# Nanobody mutations against an XRE-family transcriptional regulator

The target is a Microbacteriaceae transcriptional regulator with an XRE-family HTH domain.

Target sequence: MSEKDRLMDDASQATASTRPERLWRHLVGEQLRGIRTERGETLRDVAARAAVSPQYLSEIERGHKEPSSEILAALGESLDTTLLDLTNGVADRLRSATASRGEFTLAA

Starting nanobody, numbered sequentially rather than by an antibody scheme: QVQLQESGGGLVQAGGSLRLSCAASGSSISSYAAGWYRQAPGKQRELVAAINPRGFTNYANSVKGRFTISRDNAANTVYLQMNSLKPEDTAVYYCNVIRPSSGGRTEEYWGQGTQVTVSS

The two are predicted to dock like this:
Amino acid sequence: MSEKDRLMDDASQATASTRPERLWRHLVGEQLRGIRTERGETLRDVAARAAVSPQYLSEIERGHKEPSSEILAALGESLDTTLLDLTNGVADRLRSATASRGEFTLAA
Amino acid sequence: QVQLQESGGGLVQAGGSLRLSCAASGSSISSYAAGWYRQAPGKQRELVAAINPRGFTNYANSVKGRFTISRDNAANTVYLQMNSLKPEDTAVYYCNVIRPSSGGRTEEYWGQGTQVTVSS
């Protein structure tokens, strides 16, 4: 294993929690939780309507699981929203997070 | 606007089968998630099985592999096939349908329930 490969492996592990794909999964969860809490609903009720377990929904909301597009659509229906509005909300969160990182980088 | 009527309950010996039906009237339930709940004496009502408008299903661990929820939108009816019944399945079984609505509210309708008794 080359020195370069080892250094890239180490750097990859050190930054895994900040990678764009982990950020996306976290922001999807935040969007879903945000809509659910704004509606004043429990995990149990939302999960029942989407026909998923409350534990699975909790894992999705915390960014520990990434739902398929079919599961995401079902969760959207359970929350009285569209897949389009869900993805727009996630995109808005991503733009804010990316702008903040770019702003810090430029200002520093 | 939606009225639900459960049927198919009764007395059955352990190991037997029953099929519960939940017939809806008033409006179509095709856009609603549907569920079967049960309540034994002295216990809280618990979700047994759920089916969403897309046909996804979820089951309580205690009934997985034995119970099957299904829906027939043309008949405006939800079913629960209960196989390999055990005495601990004895309860009143309730059907509900639920759909979110505007303003953070939900539309929810319940049937009156049907008794299922499993003798040992």

All structures and binding changes here are computational predictions, not laboratory measurements.

## N58S and R105K

Problem: The binder's Asn58, in CDR2, rests against target Ala51 and Val52, while the backbone of its Arg105, in CDR3, hydrogen-bonds to target Arg39. Is the N58S/R105K variant predicted to bind more strongly than its parent, the starting sequence?

Solution: No, it appears to bind far more weakly, so the parent sequence stays. No reliable binding pose emerges to show which mutation is responsible.

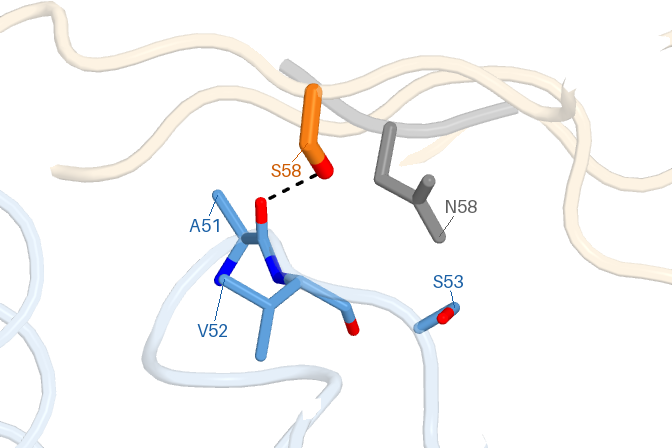
N58S beside target Ala51, Val52 and Ser53, with the old side chain gray, the new one orange and target residues blue. Dashes in these pictures mark polar contacts in a single prediction; a bond that most other predictions lack is treated as absent in the text.

## I51L and T106A

Problem: Binder Ile51 (CDR2) only grazes target Ala51, and binder Thr106 (CDR3) grazes target Arg39, Glu41 and Arg49. Do I51L and T106A compromise predicted binding?

Solution: Yes, severely, and both are discarded. The variant cannot be placed with confidence, and such light original contacts do not explain the loss.

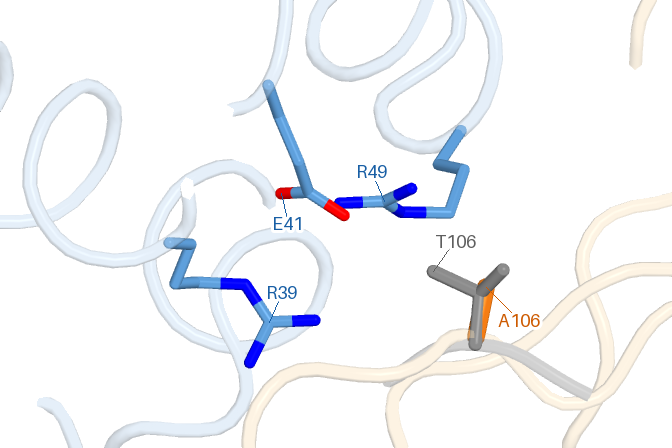
T106A overlaid on the parent pose, near target Arg39, Glu41 and Arg49.

## A33S and P100R

Problem: Binder Ala33 (CDR1) lies against target Arg49, and binder Pro100 (CDR3) against target Ser78 and Asp80. What consequence do A33S and P100R have for predicted binding?

Solution: It becomes much stronger, and this variant is now the parent sequence. Ser33 keeps the packing on target Arg49 and adds a hydrogen bond to its backbone. Arg100 forms salt bridges with target Glu41 and Asp80 and leans on Arg49. Elsewhere, binder Asn58 gains a hydrogen bond to the target's Ala51 backbone, while binder Asn52 loses its hold on target Ala50 and Ala51. The new salt bridges plausibly outweigh repulsion from nearby target Arg39 and Arg49, though neither mutation can be credited alone.

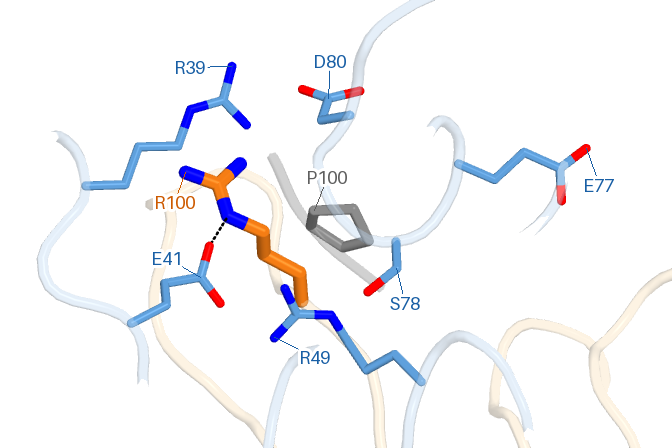
P100R among target Arg39, Glu41, Arg49, Ser78 and Asp80.

## S33N and R54Y

Problem: Binder Ser33 hydrogen-bonds to the target's Arg49 backbone, and binder Arg54 (CDR2) forms a salt bridge with target Glu77. After S33N and R54Y, does predicted binding go down?

Solution: Yes, sharply, and the parent sequence is kept. No dependable pose is found. Tyrosine cannot supply arginine's charge, and asparagine may be too large where serine fits.

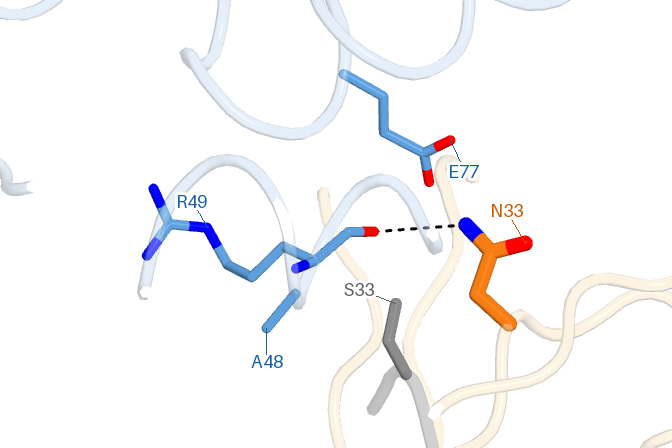
S33N with target Ala48, Arg49 and Glu77.

## F56R and R100L

Problem: Binder Phe56 (CDR2) sits against target Ala51 and Ile71, and binder Arg100 pairs with target Glu41 and Asp80. Would the binder be expected to bind better or worse after F56R and R100L?

Solution: Much worse, so neither is retained. Arg56 keeps only target Ile71, and Leu100 touches target Arg49 and Asp80 without salt bridges. Binder Asn58 also loses its hydrogen bond. Lost aromatic packing and lost charge pairing may both contribute.

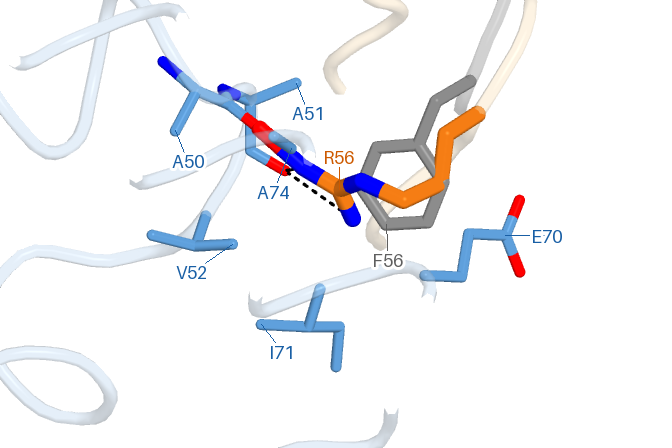
F56R near target Ala51, Val52, Glu70 and Ile71.

## S33Q and A50E

Problem: Binder Ser33 bonds to the backbone of target Arg49, and binder Ala50 (CDR2) touches target Ala51. Is the S33Q/A50E variant predicted to bind more strongly?

Solution: No, it appears far weaker and is dropped. Its placement is uncertain, but both mutations enlarge side chains that already touch the target, so crowding or a poorly accommodated charge is plausible.

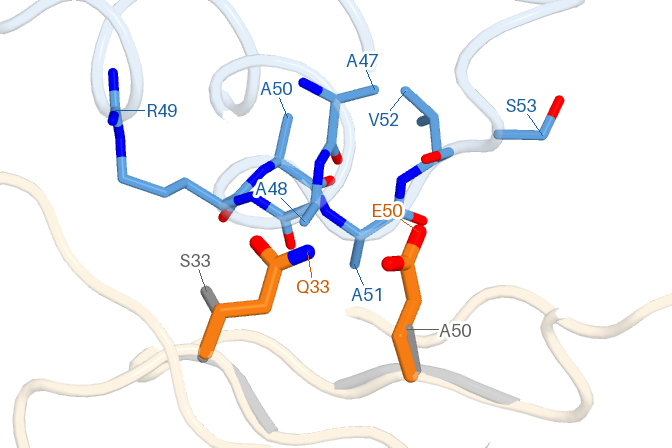
S33Q and A50E overlaid on the parent pose, along target Ala47 through Ser53.

## I98A and R100E

Problem: Binder Ile98 (CDR3) packs against target Ala48 and Arg49, and binder Arg100 bridges target Glu41 and Asp80. Do I98A and R100E compromise predicted binding?

Solution: Yes, greatly, and the parent sequence stands. With no trustworthy pose, the reasons are inferred: alanine offers less hydrophobic surface, and glutamate would face two acidic target residues.

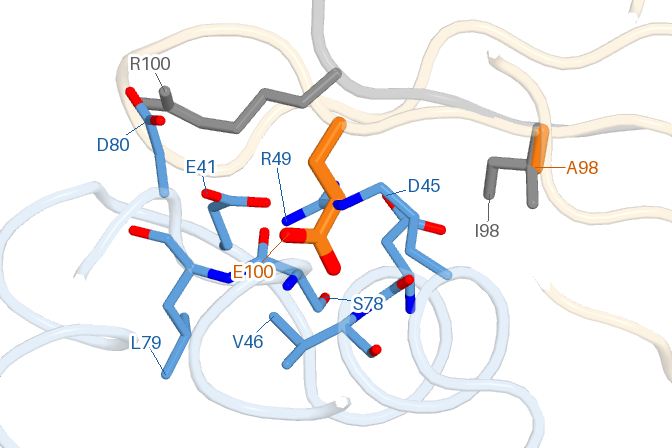
R100E and I98A overlaid on the parent pose, near target Glu41, Asp45, Arg49 and Asp80.

## I51E and I98R

Problem: Binder Ile51 makes marginal contact with target Ala51, while binder Ile98 covers target Ala48 and Arg49. What consequence do I51E and I98R have for modelled binding?

Solution: It becomes far weaker, and both are set aside. No convincing complex forms. Arg98 would bring positive charge against target Arg49, and Glu51 may disturb the nanobody itself, since this position usually faces inward.

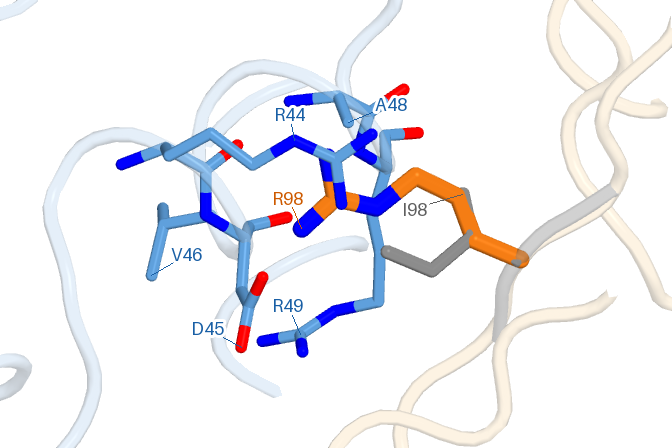
I98R overlaid on the parent pose, beside target Arg44, Asp45, Ala48 and Arg49.

## N52E and F56L

Problem: Binder Asn52 (CDR2) skims target Arg49, Ala51, Ala74 and Glu77, and binder Phe56 rests on target Ala51 and Ile71. After N52E and F56L, does predicted binding fall?

Solution: Yes, steeply, leaving the parent sequence in place. The pose is unresolved. Glu52 might be repelled by target Glu77, and leucine might cover the hydrophobic patch less well than a ring.

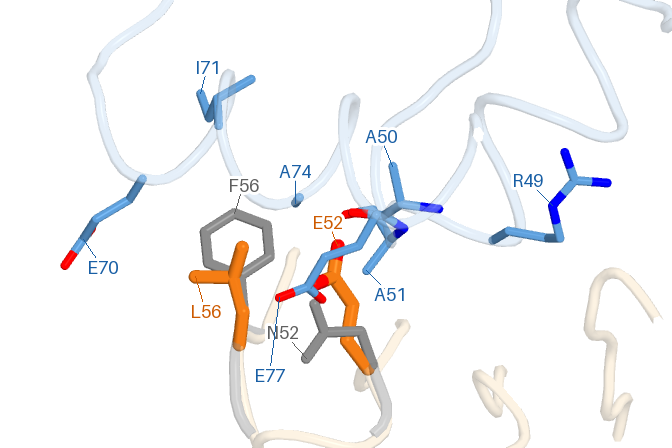
F56L and N52E overlaid on the parent pose, near target Ala51, Ile71, Ala74 and Glu77.

## A50M and R99Q

Problem: Binder Ala50 contacts target Ala51, and binder Arg99 (CDR3) scarcely reaches target Arg49. Would predicted binding be better or worse after A50M and R99Q?

Solution: Worse, so the variant is not kept. Met50 reaches target Val52 as well as Ala51, and Gln99 stays peripheral. These contacts do not account for the decline.

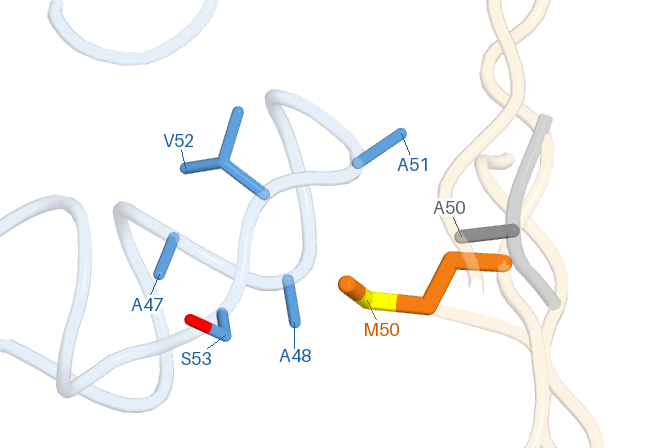
A50M beside target Ala48, Ala51, Val52 and Ser53.

## N58F and I98P

Problem: Binder Asn58 hydrogen-bonds to the target's Ala51 backbone, and binder Ile98 lies on target Ala48 and Arg49. Is the N58F/I98P variant predicted to bind more strongly?

Solution: No, it appears much weaker and is rejected. No clear binding mode emerges. Phenylalanine's side chain cannot make that hydrogen bond, and proline may distort the base of CDR3.

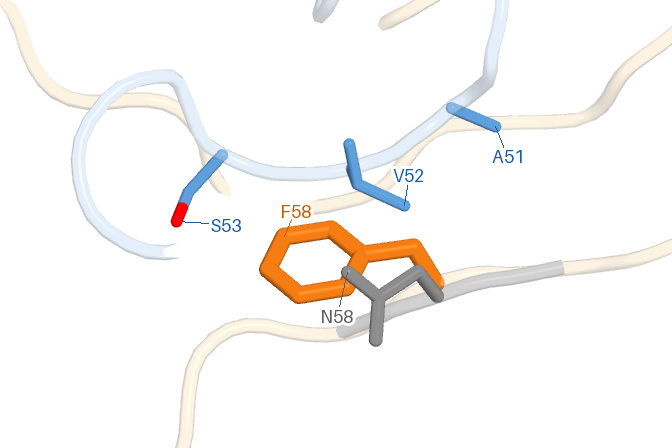
N58F overlaid on the parent pose, next to target Ala51, Val52 and Ser53.

## R54Y and F56I

Problem: Binder Arg54 pairs with target Glu77, and binder Phe56 contacts target Ala51 and Ile71. Do R54Y and F56I compromise predicted binding?

Solution: Yes, they do, and the parent sequence remains. Tyr54 hydrogen-bonds to target Glu77 in place of the salt bridge, and Ile56 shifts to target Glu70. Binder Asn58 loses its hydrogen bond, although binder Thr106 gains one to target Arg49. The CDR2 losses probably outweigh the gains.

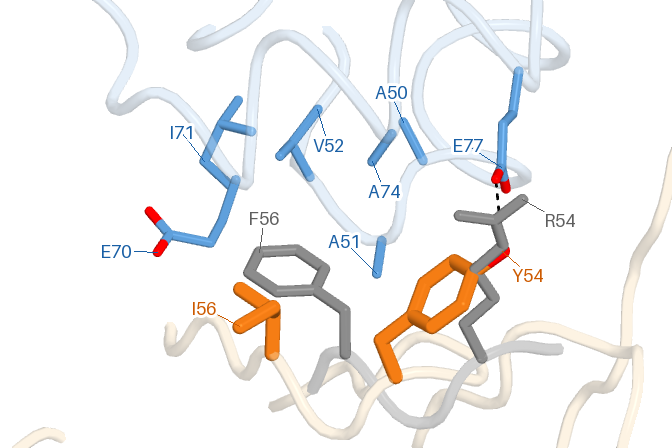
F56I and R54Y with target Ala51, Glu70, Ile71 and Glu77.

## R99Q and T106E

Problem: Binder Arg99 only brushes target Arg49, while binder Thr106 hydrogen-bonds to target Asp45 in the current parent sequence. What consequence do R99Q and T106E have for predicted binding?

Solution: It becomes much weaker, and neither is adopted. Gln99 remains marginal. Glu106 gains a salt bridge with target Arg49, but loses the hydrogen bond and sits close to target Glu41 and Asp45. Repulsion is a likely cause, though R99Q, present in both this and an earlier weakened variant, may contribute.

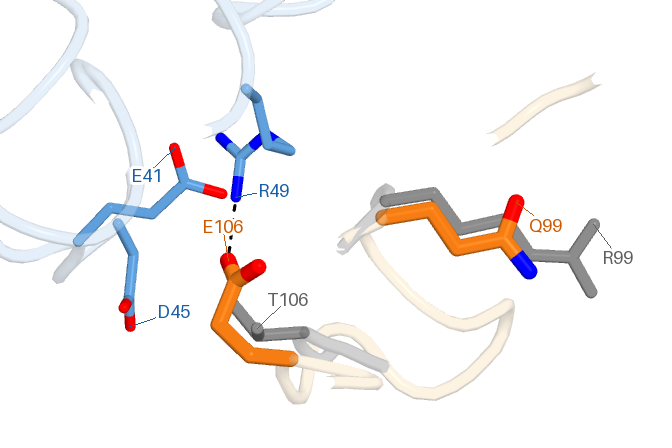
T106E and R99Q near target Glu41, Asp45 and Arg49.

## N58S and T106S

Problem: Binder Asn58 hydrogen-bonds to the backbone of target Ala51, and binder Thr106 to target Asp45. After N58S and T106S, does predicted binding go down?

Solution: No, it goes up, and this variant becomes the parent sequence. Ser58 preserves the backbone bond, while Ser106 bonds to both target Asp45 and Arg49. Binder Phe56 adds contact with target Val52, and binder Arg100 now bonds to the target's Ser78 backbone and packs against Asp80. A small, neutral hydroxyl seems suited to sitting between opposite charges, but the two effects cannot be separated. N58S fares very differently here than with R105K in the starting sequence, so a pair's outcome need not apply to each member.

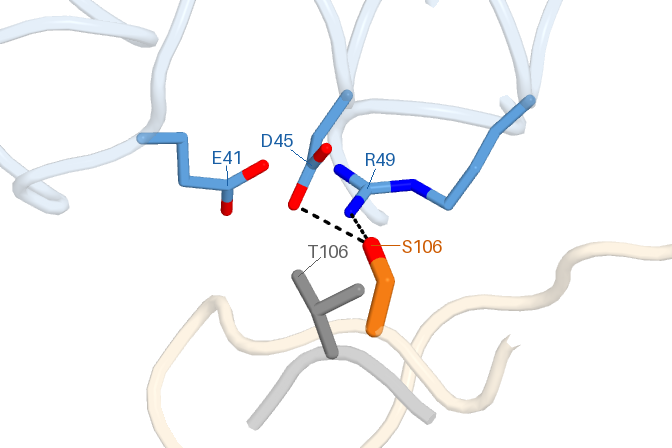
T106S beside target Glu41, Asp45 and Arg49.

## R100H and G104Y

Problem: Binder Arg100 forms a salt bridge with target Glu41 and bonds to the Ser78 backbone. Binder Gly104 (CDR3) lightly touches target Glu41 and Arg49. Would modelled binding be better or worse after R100H and G104Y?

Solution: Worse, so the parent sequence is unchanged. His100 hydrogen-bonds to target Arg39, and Tyr104 leans on the same residue. This apparently fails to replace both arginine interactions and a lost bond from binder Ser106 to target Asp45.

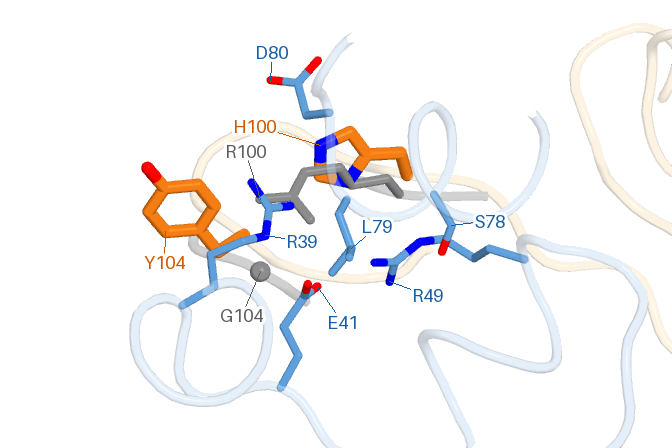
R100H and G104Y among target Arg39, Glu41, Arg49, Ser78 and Asp80.

## S58E and S106G

Problem: Binder Ser58 bonds to the target's Ala51 backbone, and binder Ser106 to target Asp45 and Arg49. Is the S58E/S106G variant predicted to bind more strongly?

Solution: No, it appears far weaker and is discarded. The binder finds no settled position, perhaps because both hydrogen-bonding hydroxyls are gone.

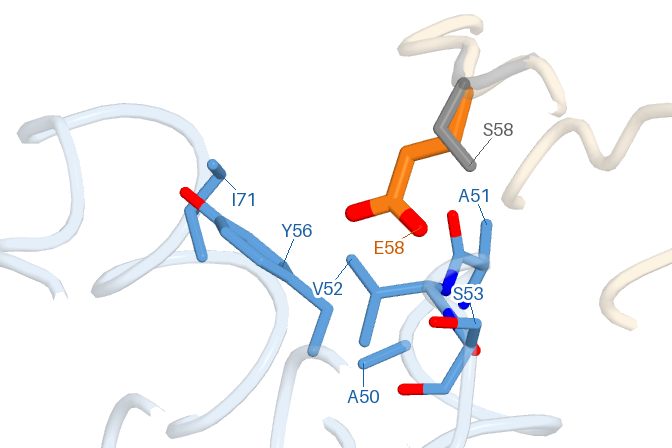
S58E overlaid on the parent pose, near target Ala51, Val52, Ser53 and Tyr56.

## N52L and E108Y

Problem: Binder Asn52 has only glancing contacts with target Arg49, Ala51, Ala74 and Glu77. Binder Glu108 (CDR3) forms a salt bridge with target Arg44, close to Asp45. Do N52L and E108Y compromise predicted binding?

Solution: Yes, heavily, and neither is carried forward. Leu52 packs against target Ala50 and Ala74, and Tyr108 hydrogen-bonds to target Asp45. Although binder Arg100 regains its salt bridge with target Asp80, those to target Arg44 and Glu77 disappear, as does the contact of binder framework Leu47 with target Ser53. The new packing may displace more useful interactions.

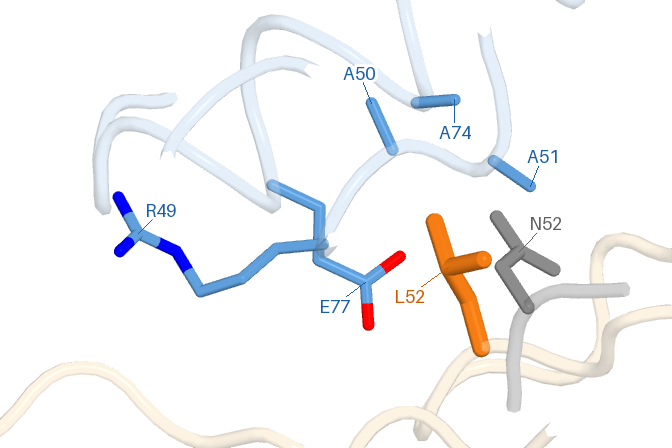
N52L with target Arg49, Ala50, Ala51, Ala74 and Glu77.

## N96F and E108D

Problem: Binder Asn96 (CDR3) hardly touches target Arg44, the salt-bridge partner of binder Glu108. What consequence do N96F and E108D have for computed binding?

Solution: It becomes far weaker, so the parent sequence stays. Phe96 merely grazes target Ala48, Asp108 makes no consistent contact, and binder Arg100 loses its bond to target Ser78. Aspartate keeps the charge but seems too short to reach target Arg44, and the bulky Phe96 may also shift CDR3.

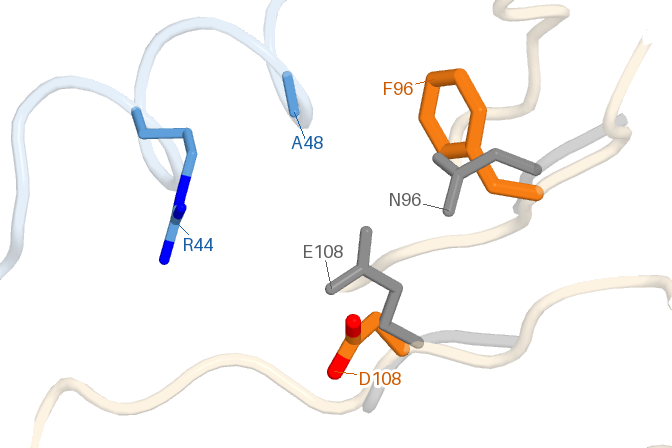
E108D and N96F near target Arg44 and Ala48.

## R54L and R99L

Problem: Binder Arg54 pairs with target Glu77, while binder Arg99 just reaches target Arg49. After R54L and R99L, does predicted binding drop?

Solution: Yes, a great deal, and the variant is set aside. No reliable pose is available, but losing the salt bridge is a plausible cause, consistent with both R54Y variants. A role for R99L cannot be excluded.

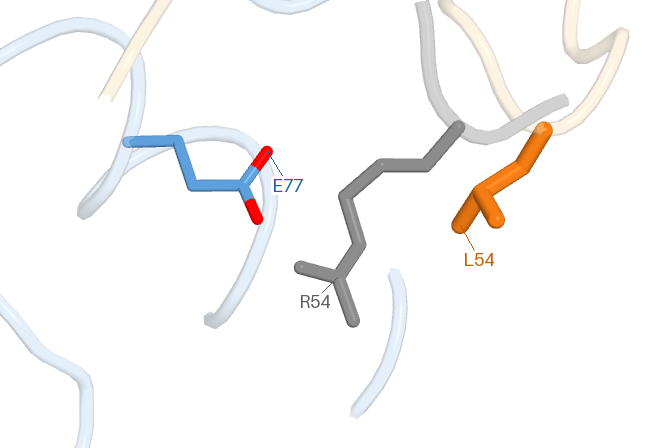
R54L beside target Glu77.

## The final design

The best design carries A33S, N58S, P100R and T106S. It is predicted to bind far more strongly than the starting nanobody, with a confidently modelled interface.

Final sequence: QVQLQESGGGLVQAGGSLRLSCAASGSSISSYSAGWYRQAPGKQRELVAAINPRGFTSYANSVKGRFTISRDNAANTVYLQMNSLKPEDTAVYYCNVIRRSSGGRSEEYWGQGTQVTVSS

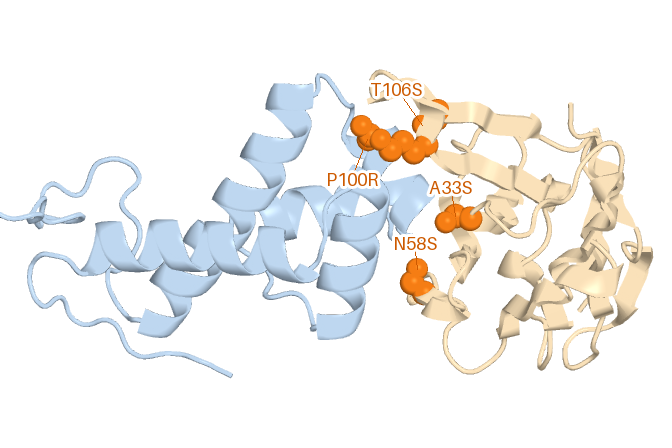
The final complex, with the target pale blue, the binder pale orange and the side chains that differ from the start as orange spheres.

## What this target wants from a binder

Because mutations come in pairs, preferences at single positions are inferences. Along the target's Ala48 to Ser53 stretch, the predictions favor serines at binder positions 33 and 58, which hydrogen-bond to the backbone. Hydrophobic contacts surround them: binder Ile98 on target Ala48 and Arg49, binder Ala50 on target Ala51, and binder Phe56 on target Ala51, Val52 and Ile71. Binder Leu47 adds packing on target Ser53.

Around that patch, the predictions favor long, complementary charges: binder Arg54, Arg100 and Glu108 opposite target Glu77, Glu41 and Arg44, respectively. Between target Asp45 and Arg49, they favor a small neutral hydroxyl at binder position 106.

In the binder, they disfavor removing or shortening those charged side chains, enlarging residues 33 or 50, replacing Phe56 or Ile98, and placing glutamate at 100 or 106 near the target's acids. Even Ile51, Asn52 and Arg99, despite their light contacts, appear best left alone, since every variant that changes them is predicted to bind more weakly.